# Mutating an antibody Fv against a bacterial nucleotidyl transferase domain protein

The target, a bacterial polymerase nucleotidyl transferase domain-containing protein: MKQTIINKLREFFTLQPVEKVWIFGSYSRGEESKESDIDILVRFDKSANVTLFKYISIVNALQSLLRKKIDLVEEGQLKDFAKDSAEQDKILIYERKA

The starting Fv: VH: QVQLQQSDAELVKPGASVKISCKASGYDLVYFSMHWVKQKPEQGLEWIGYILTAENSIKYNEKFKGKATLTADKSSSTAYMQLNSLTSEDSAVYFCKMGGLSYWGQGTTLTVSS VL: DIVMTQSQKFMSTSLGNRVSVTCKASQNIGNRLAWFQQKPGQSPKTLIYSASYRASGVPDRFTGSGSGTDFTLTINNVQSEDLAEYFCQQHKNYPWTFGGGTKLEIK

This is the structural model for those sequences.
């Protein structure tokens, strides 16, 4: 996976109401094609009241920044069939310290 | 490649208003906060505020409320800062900076001269 | 407002040396601190964000460390192009605030 993508994601999430951000899926495994979505797992701040509007705003910003389709998934919202795969391949890219 | 191009230096009289522009290329300005920073020689840097059009969010440093007004035009990908009731204390270099990205404008020098 | 203090206004060093620029926050800011480099007549350049992550294109001889209230920018193997002023900035609470700056001179 390209370090430039990780750097852009890290800097972007610095100003977002998130505690942790991971990449998972094909990008975390180095199996991505030019057509691949970037799968991002996020843990929002507990005190953040993240609305659907804010969620969509983040997705739109990331798609503009990376010029790729973004699949942004909140921790705990993964479907059961995807949970084990995501836990095996997720890579922590950003962490906020309290 | 993102670039932030600011408008040219301004020389204005006290009491006037000025509108400084910051045009973004490479990204859609709407989805990223645009921050404004004031720098006077030997006084360091002061954060003025930001505008984030996609979230209808504008925030000001209390020190600059009433002095600065932040706007953006999504069709031209340009952010603006208007400074009102200018005094010599407003003479400074003003920078725009995209939030969450490592891009700064080149700066706009404002000189308020009687 | 959170006050950011850079206690040394000037520092002198020689080429190849290691130098550390310090920054202290008046309250706990976690890791929500950035470092900037500014050369005369230029806009600031982001070096470090989130206390320890290097911005794109920044040499790895620049490192950031610390959390909470005490932060350090370390420049290893100082080069002639490192002649600049260095500012810290917190982004935990609005208004965002900057340190007063540290001017690095090379002798």
């Amino acid at each position: 996976m390209k370090q430039t993508i990780i750097n852009k994601l890290r800097e972007f999430f610095t100003l977002q109401p998130v505690e942790k951000v991971w990449i998972f899926g094909s990008y975390s495994r180095g199996e991505e094609s030019k057509e691949s979505d970037i799968d991002i797992l996020v843990r929002f701040d507990k005190s953040a009241n993240v609305t659907l509007f804010k969620y969509i705003s983040i997705v739109n910003a990331l798609q503009s920044l990376l010029r790729k389709k973004i699949d942004l998934v909140e921790e705990g919202q993964l479907k059961d069939f995807a949970k084990d795969s995501a836990e095996q391949d997720k890579i922590l890219i950003y962490e906020r310290k309290a | 490649q993102v670039q932030l191009q600011q408008s040219d230096a301004e020389l204005v009289k006290p009491g006037a208003s000025v509108k400084i522009s910051c045009k973004a290329s490479g990204y859609d300005l709407v989805y990223f906060s645009m921050h404004w920073v004031k720098q006077k020689p030997e006084q360091g840097l002061e954060w003025i505020g930001y505008i984030l059009t996609a979230e209808n969010s504008i925030k000001y440093n209390e020190k600059f409320k009433g002095k600065a007004t932040l706007t953006a035009d999504k069709s031209s990908s340009t952010a603006y800062m208007q400074l009102n009731s200018l005094t010599s204390e407003d003479s400074a270099v003003y920078f725009c900076k995209m939030g969450g990205l490592s891009y700064w404008g080149q700066g706009t020098t404002l000189t308020v001269s009687s | 407002d959170i006050v950011m203090t850079q206690s040394q206004k000037f520092m002198s060093t020689s080429l190849g040396n290691r130098v550390s620029v310090t920054c202290k926050a008046s309250q706990n800011i976690g890791n929500r601190l950035a470092w900037f480099q500014q050369k005369p007549g230029q806009s600031p350049k982001t070096l470090i964000y989130s206390a320890s992550y290097r911005a794109s294109g920044v040499p790895d001889r620049f490192t950031g460390s610390g959390s909470g209230t005490d932060f350090t920018l370390t420049i290893n193997n100082v080069q002639s192009e490192d002649l600049a002023e260095y500012f810290c900035q917190q982004h935990k609470n609005y208004p965002w605030t900057f340190g007063g700056g540290t001017k690095l001179e090379i002798k």

Numbering is sequential along each chain, and residues without a VH or VL label belong to the target. Every structure and binding outcome here was predicted, and none was measured.

The site combined two helical stretches, N7 to L15 and F53 to L65, with the terminal strand and loop from I93 to A98. In the starting model, VH F32 rested against F12, A61 and L65, VH E55 paired with K54, and VH S102 hydrogen-bonded to E11. VL Y49 and VL Y53 flanked R10, while VL N31 and VL R32 faced R96.

1. The first variant changed G to D at VH position 100 and G to Y at VL position 30. Predicted affinity decreased sharply. VH G100 had made a backbone hydrogen bond with F12, and VL G30 had grazed K97 and A98. The complex could not be modelled reliably, leaving the responsible mutation unclear.

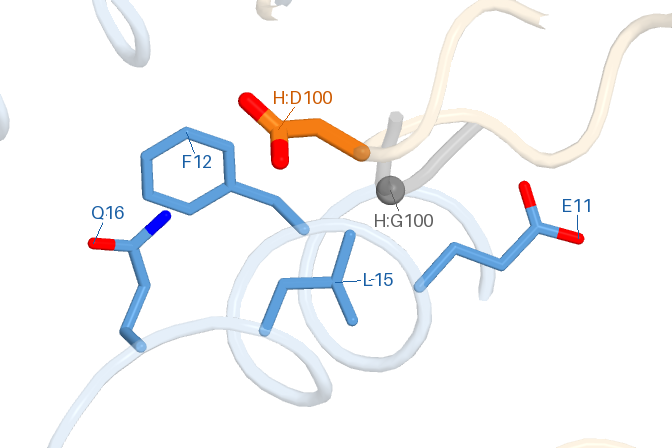
VH G100D beside E11, F12 and L15, with the old side chain gray, the new one orange and target residues blue. Here and below, any dashes link polar atoms that lie close in one sampled model; a bond that most other predictions lack is treated as absent in the text.

2. In VL, G to S at position 30 with Y to R at position 53 was computed to be highly unfavorable. No dependable binding mode emerged. The VL Y53 ring had lain against R10 and Y94, where arginine might meet repulsion from R10.

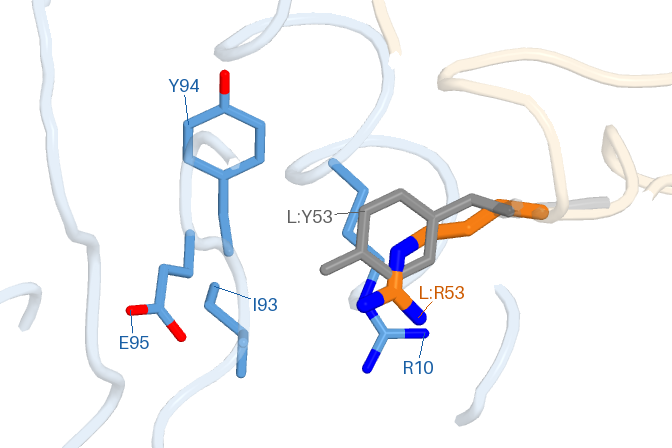
VL Y53R with R10, Y94 and E95.

3. Mutating Y to E at VL position 49 and S to Q at VL position 56 was expected to reduce affinity greatly. VL Y49, a framework residue, had covered R10 and E11 and bonded to the N7 backbone, which residue VL S56 only skirted. The new placement was uncertain, but a carboxylate beside E11 was a plausible liability.

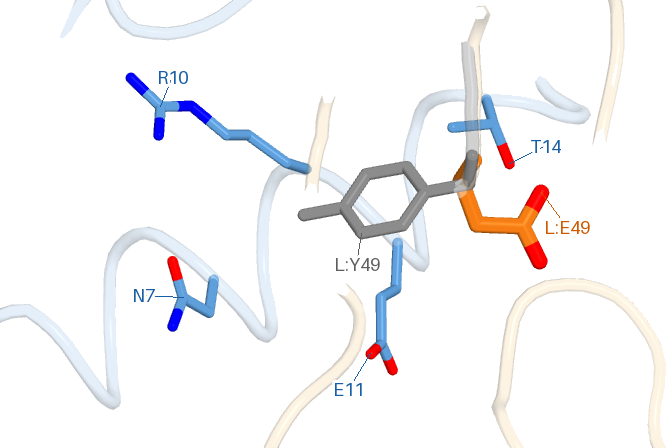
VL Y49E with N7, R10 and E11.

4. This variant combined S to T at VH position 102 with three VL mutations: N to T at position 28, N to L at position 31 and Y to P at position 53. It was far inferior by the score. Hydrogen bonds to E11, E95 and K97 and packing against R10 were all at stake, and no trustworthy model distinguished among them.

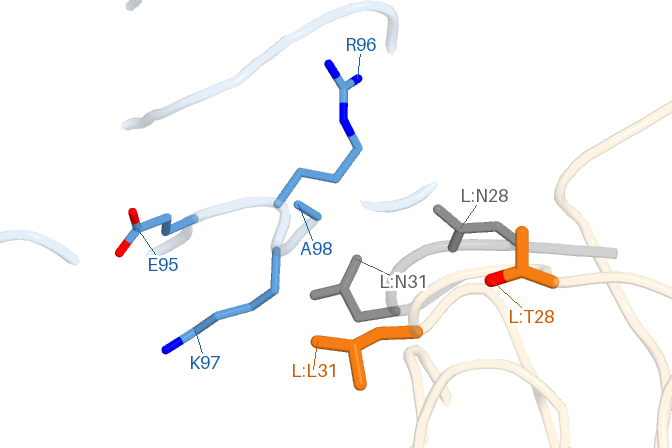
VL N31L and N28T along E95 to A98.

5. With G to H at VH position 26, Y to E at VH position 31, N to S at VL position 31 and Y to F at VL position 49, predicted affinity barely moved. VH H26 lost the backbone bond to R67, VH E31 still met N60 and A61, and VL S31 held K97. VL F49 gave up the N7 bond but covered R10, E11 and T14, suggesting that the ring mattered more than its hydroxyl.

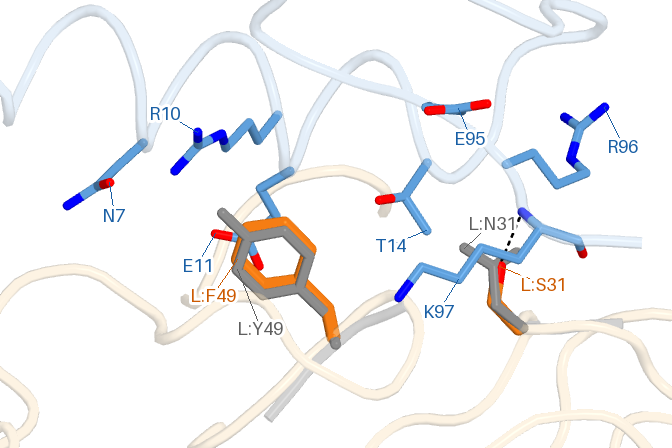
VL Y49F and N31S with R10, E11, T14 and K97.

6. R to Q at VL position 32 was predicted to boost binding. The arginine had pressed against R96, one positive charge beside another. Glutamine kept the packing and added a hydrogen bond, probably relieving repulsion as well. This variant became the parent sequence.

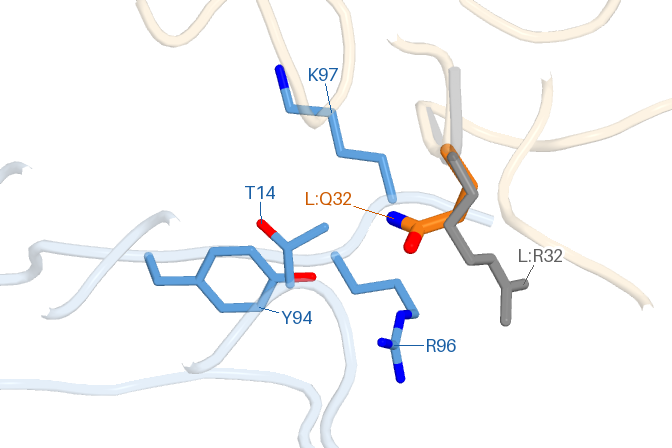
VL R32Q with Y94, R96 and K97.

7. A to V at VH position 54 left predicted affinity essentially unchanged. Valine reached S57 more fully than alanine, but VH E55 lost its own packing there, an apparently even exchange. The parent sequence was retained.

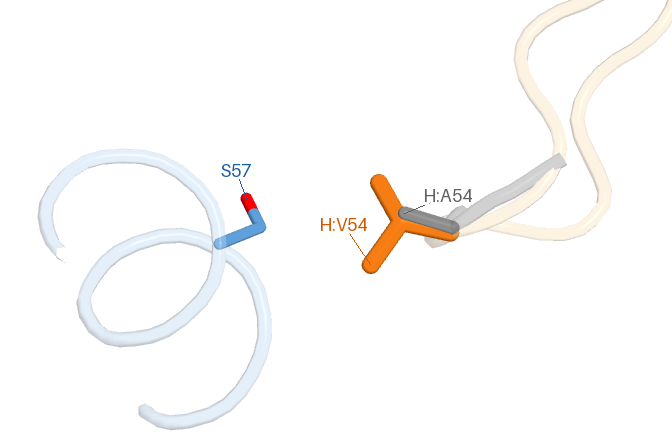
VH A54V beside S57.

8. Pairing S to K at VH position 102 with Y to D at VL position 53 was computed to be strongly unfavorable, and gave no reliable complex. Although the new charges looked complementary to E11 and R10, they replaced a hydroxyl bonded to E11 and a ring packed against R10 and Y94.

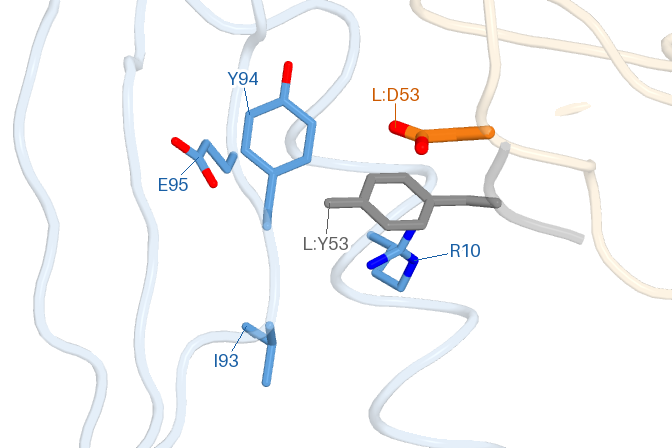
VL Y53D with R10, Y94 and E95.

9. In VH, S to A at position 33, A to Q at position 54 and L to I at position 101 accompanied Q to G at VL position 32. The computed effect was neutral. VH Q54 bonded to the S57 backbone as VH E55 lost its bond to that residue, and VH I101 still touched L65. VL G32 abandoned R96 but, like glutamine, avoided a like-charge pair.

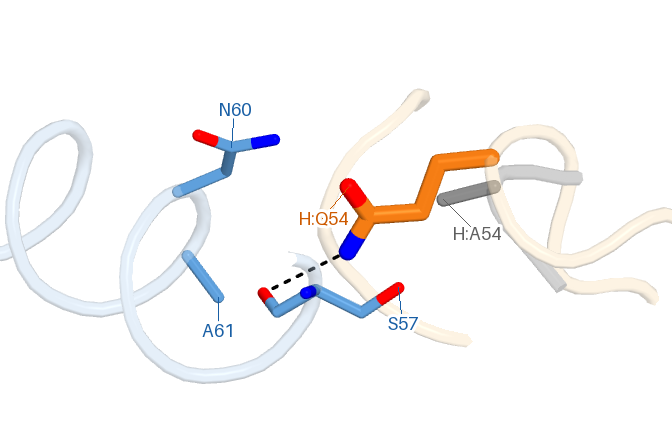
VH A54Q with S57, N60 and A61.

10. For L to A at VH position 101 and H to N at VL position 91, predicted affinity increased. Both smaller side chains made less contact, giving up packing on L65 and T14 respectively. VH D28 and VH Y31 gained hydrogen bonds to S64 and N60, but VL lost bonds to R96 and T14, so the contacts offered no clear explanation. Both mutations entered the parent sequence.

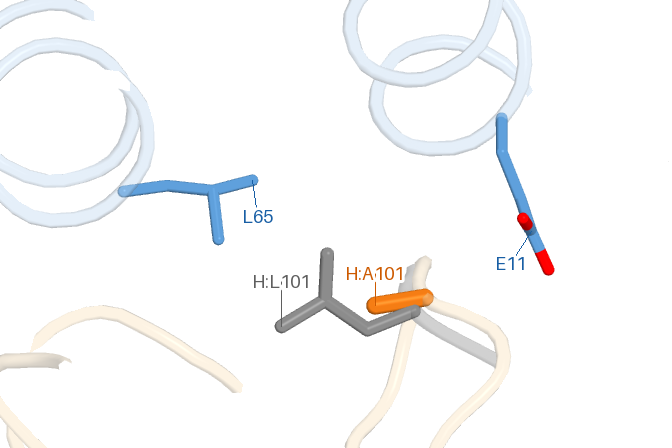
VH L101A with E11 and L65.

11. L to F at VH position 52 with N to D at VL position 31 was predicted to diminish binding substantially. VH F52 only brushed S57. VL D31 held K97 but lacked the asparagine's contacts with E95 and R96, so its charge had gained no salt bridge in return.

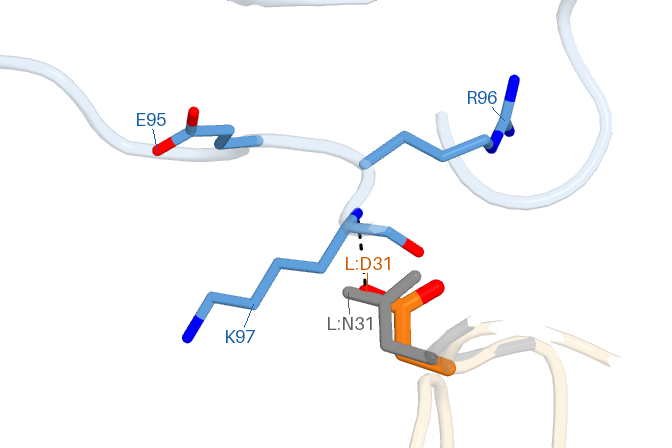
VL N31D with E95, R96 and K97.

12. G to Q at VH position 26 came with N to D at position 28, S to G at position 50 and Y to P at position 53 in VL. Predicted affinity decreased. The first three positions made only glancing contacts before and after. Proline kept R10 but lost Y94, a possible cause.

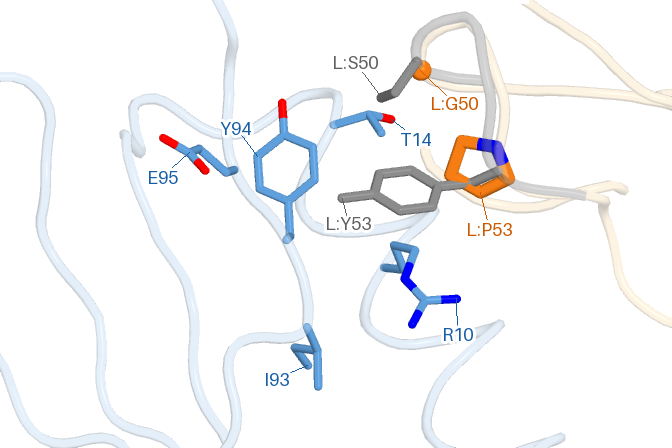
VL Y53P and S50G with R10, T14 and Y94.

13. S to Y at VH position 102 and Y to L at VL position 49 were together expected to reduce affinity. Both new residues packed against E11, but the earlier hydrogen bonds to it disappeared, as did the VL Y49 contacts with N7, R10 and T14.

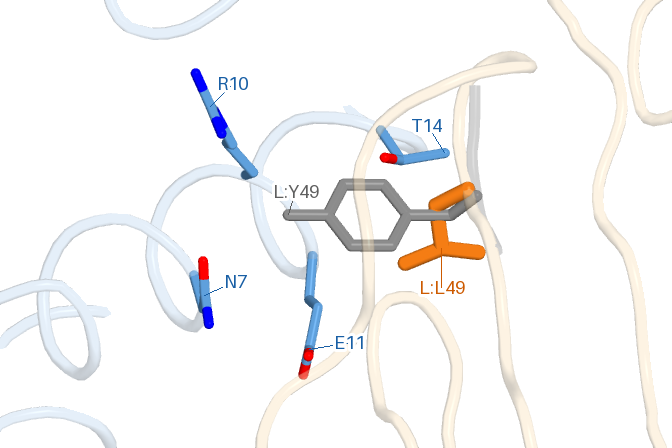
VL Y49L with N7, R10, E11 and T14.

14. In VH, L to F at position 52 and G to M at position 100 joined two VL mutations, N to D at position 31 and Q to R at position 32. This combination was computed to be favorable and became the parent sequence. VH M100 traded glycine's backbone bond for packing across E11, F12 and L65, while VH A101 gained a backbone bond to E11. VH F52 remained peripheral. VL D31 now formed a salt bridge with R96, and VL R32 formed one with D45. The aspartate may have offset the repulsion between the arginines, which would reconcile this with variant 6. The two mutations from variant 11 evidently depended on context, though no single change could be credited.

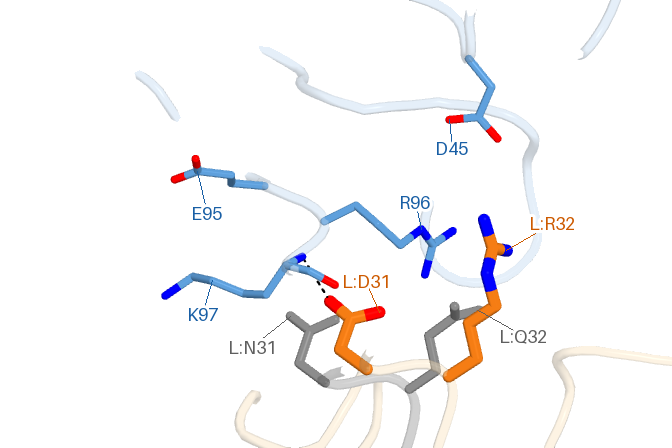
VL N31D and Q32R with D45, R96 and K97.

15. The next variant carried F to W at position 32 and Y to E at position 103 in VH, with Y to K at position 49 and S to M at position 50 in VL. Predicted affinity fell steeply, and the binding mode became uncertain. The mutations altered packing against F12, A61 and L65, removed the ring over R10 and E11, and took away a hydroxyl bonded to T14 and Y94.

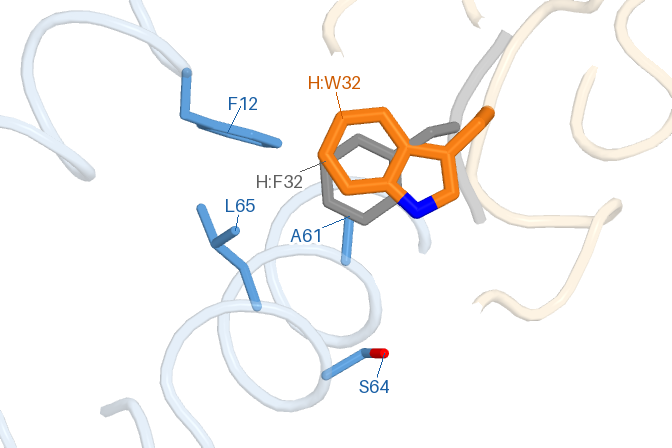
VH F32W with F12, A61 and L65.

16. On its own, D to T at VL position 31 was markedly inferior by the score. Threonine preserved the K97 contacts but lost the salt bridge and packing with R96. That supported a need for negative charge here when VL R32 shared the space with R96 in this parent sequence.

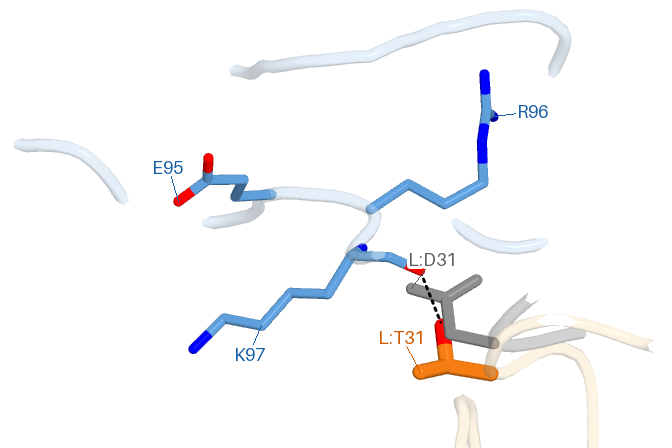
VL D31T with E95, R96 and K97.

17. Y to L at VL position 49, this time alone, was predicted to diminish binding severely. Leucine touched E11 and T14 but missed R10, and VH M100 and VH A101 lost their hold on E11. Since phenylalanine had been tolerated in variant 5, a broad, flat ring seemed to be the requirement.

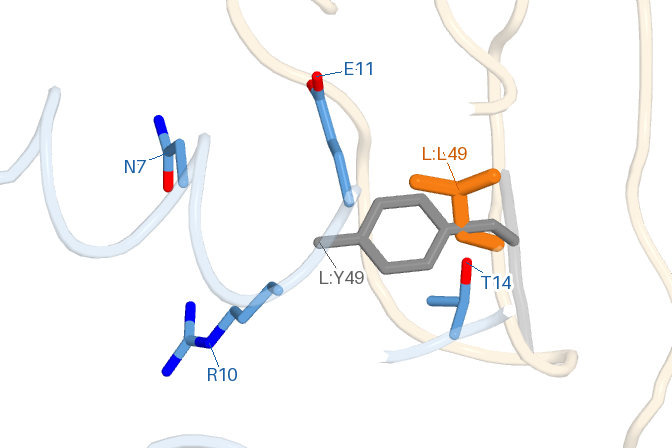
VL Y49L with R10, E11 and T14.

18. G to W at VH position 99 was expected to reduce affinity considerably. Tryptophan packed against L15, which glycine had scarcely reached. However, VH A101 lost its backbone bond to E11, and VL lost contacts with Y94 and E95, suggesting that the bulk displaced neighboring loops.

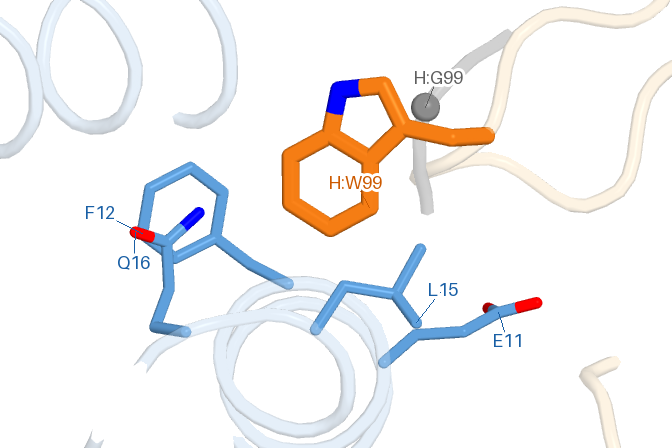
VH G99W with E11, F12 and L15.

Variant 14 was the best overall, with a confidently modelled interface and predicted affinity far above the start. It carried VH L52F, G100M and L101A with VL N31D and H91N, while VL position 32 had returned to arginine.

The final Fv: VH: QVQLQQSDAELVKPGASVKISCKASGYDLVYFSMHWVKQKPEQGLEWIGYIFTAENSIKYNEKFKGKATLTADKSSSTAYMQLNSLTSEDSAVYFCKMGMASYWGQGTTLTVSS VL: DIVMTQSQKFMSTSLGNRVSVTCKASQNIGDRLAWFQQKPGQSPKTLIYSASYRASGVPDRFTGSGSGTDFTLTINNVQSEDLAEYFCQQNKNYPWTFGGGTKLEIK

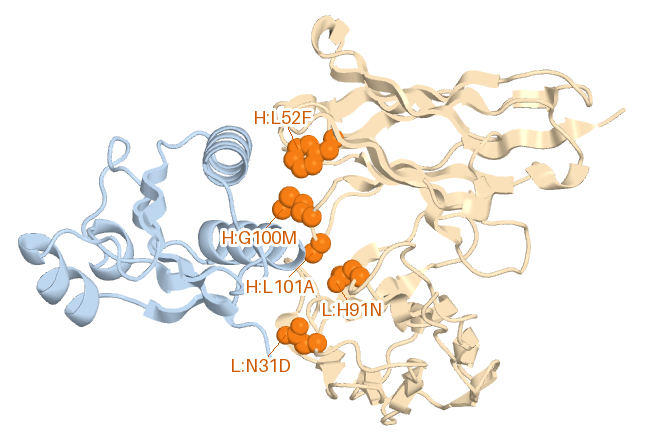
The final complex, with the target pale blue, the binder pale orange and side chains differing from the start as orange spheres.

For this target, the predictions favored an aromatic ring at VL position 49 across R10, E11 and T14, and aspartate at VL position 31 to pair with R96 alongside the VL R32 bridge to D45. Single mutations supported the ring and the aspartate. Evidence from combinations also favored tyrosine at VL position 53 against R10 and Y94, serine at VH position 102 for E11, and VH F32 and VH M100 over the hydrophobic F12 and L65 patch, with a small residue at VH position 101. VH E55 on K54 and VL W96 on L15 completed the interface but were never varied. The predictions argued against bulk at VH position 99, nonaromatic replacements for the two VL tyrosines, and an arginine beside R96 without a compensating charge.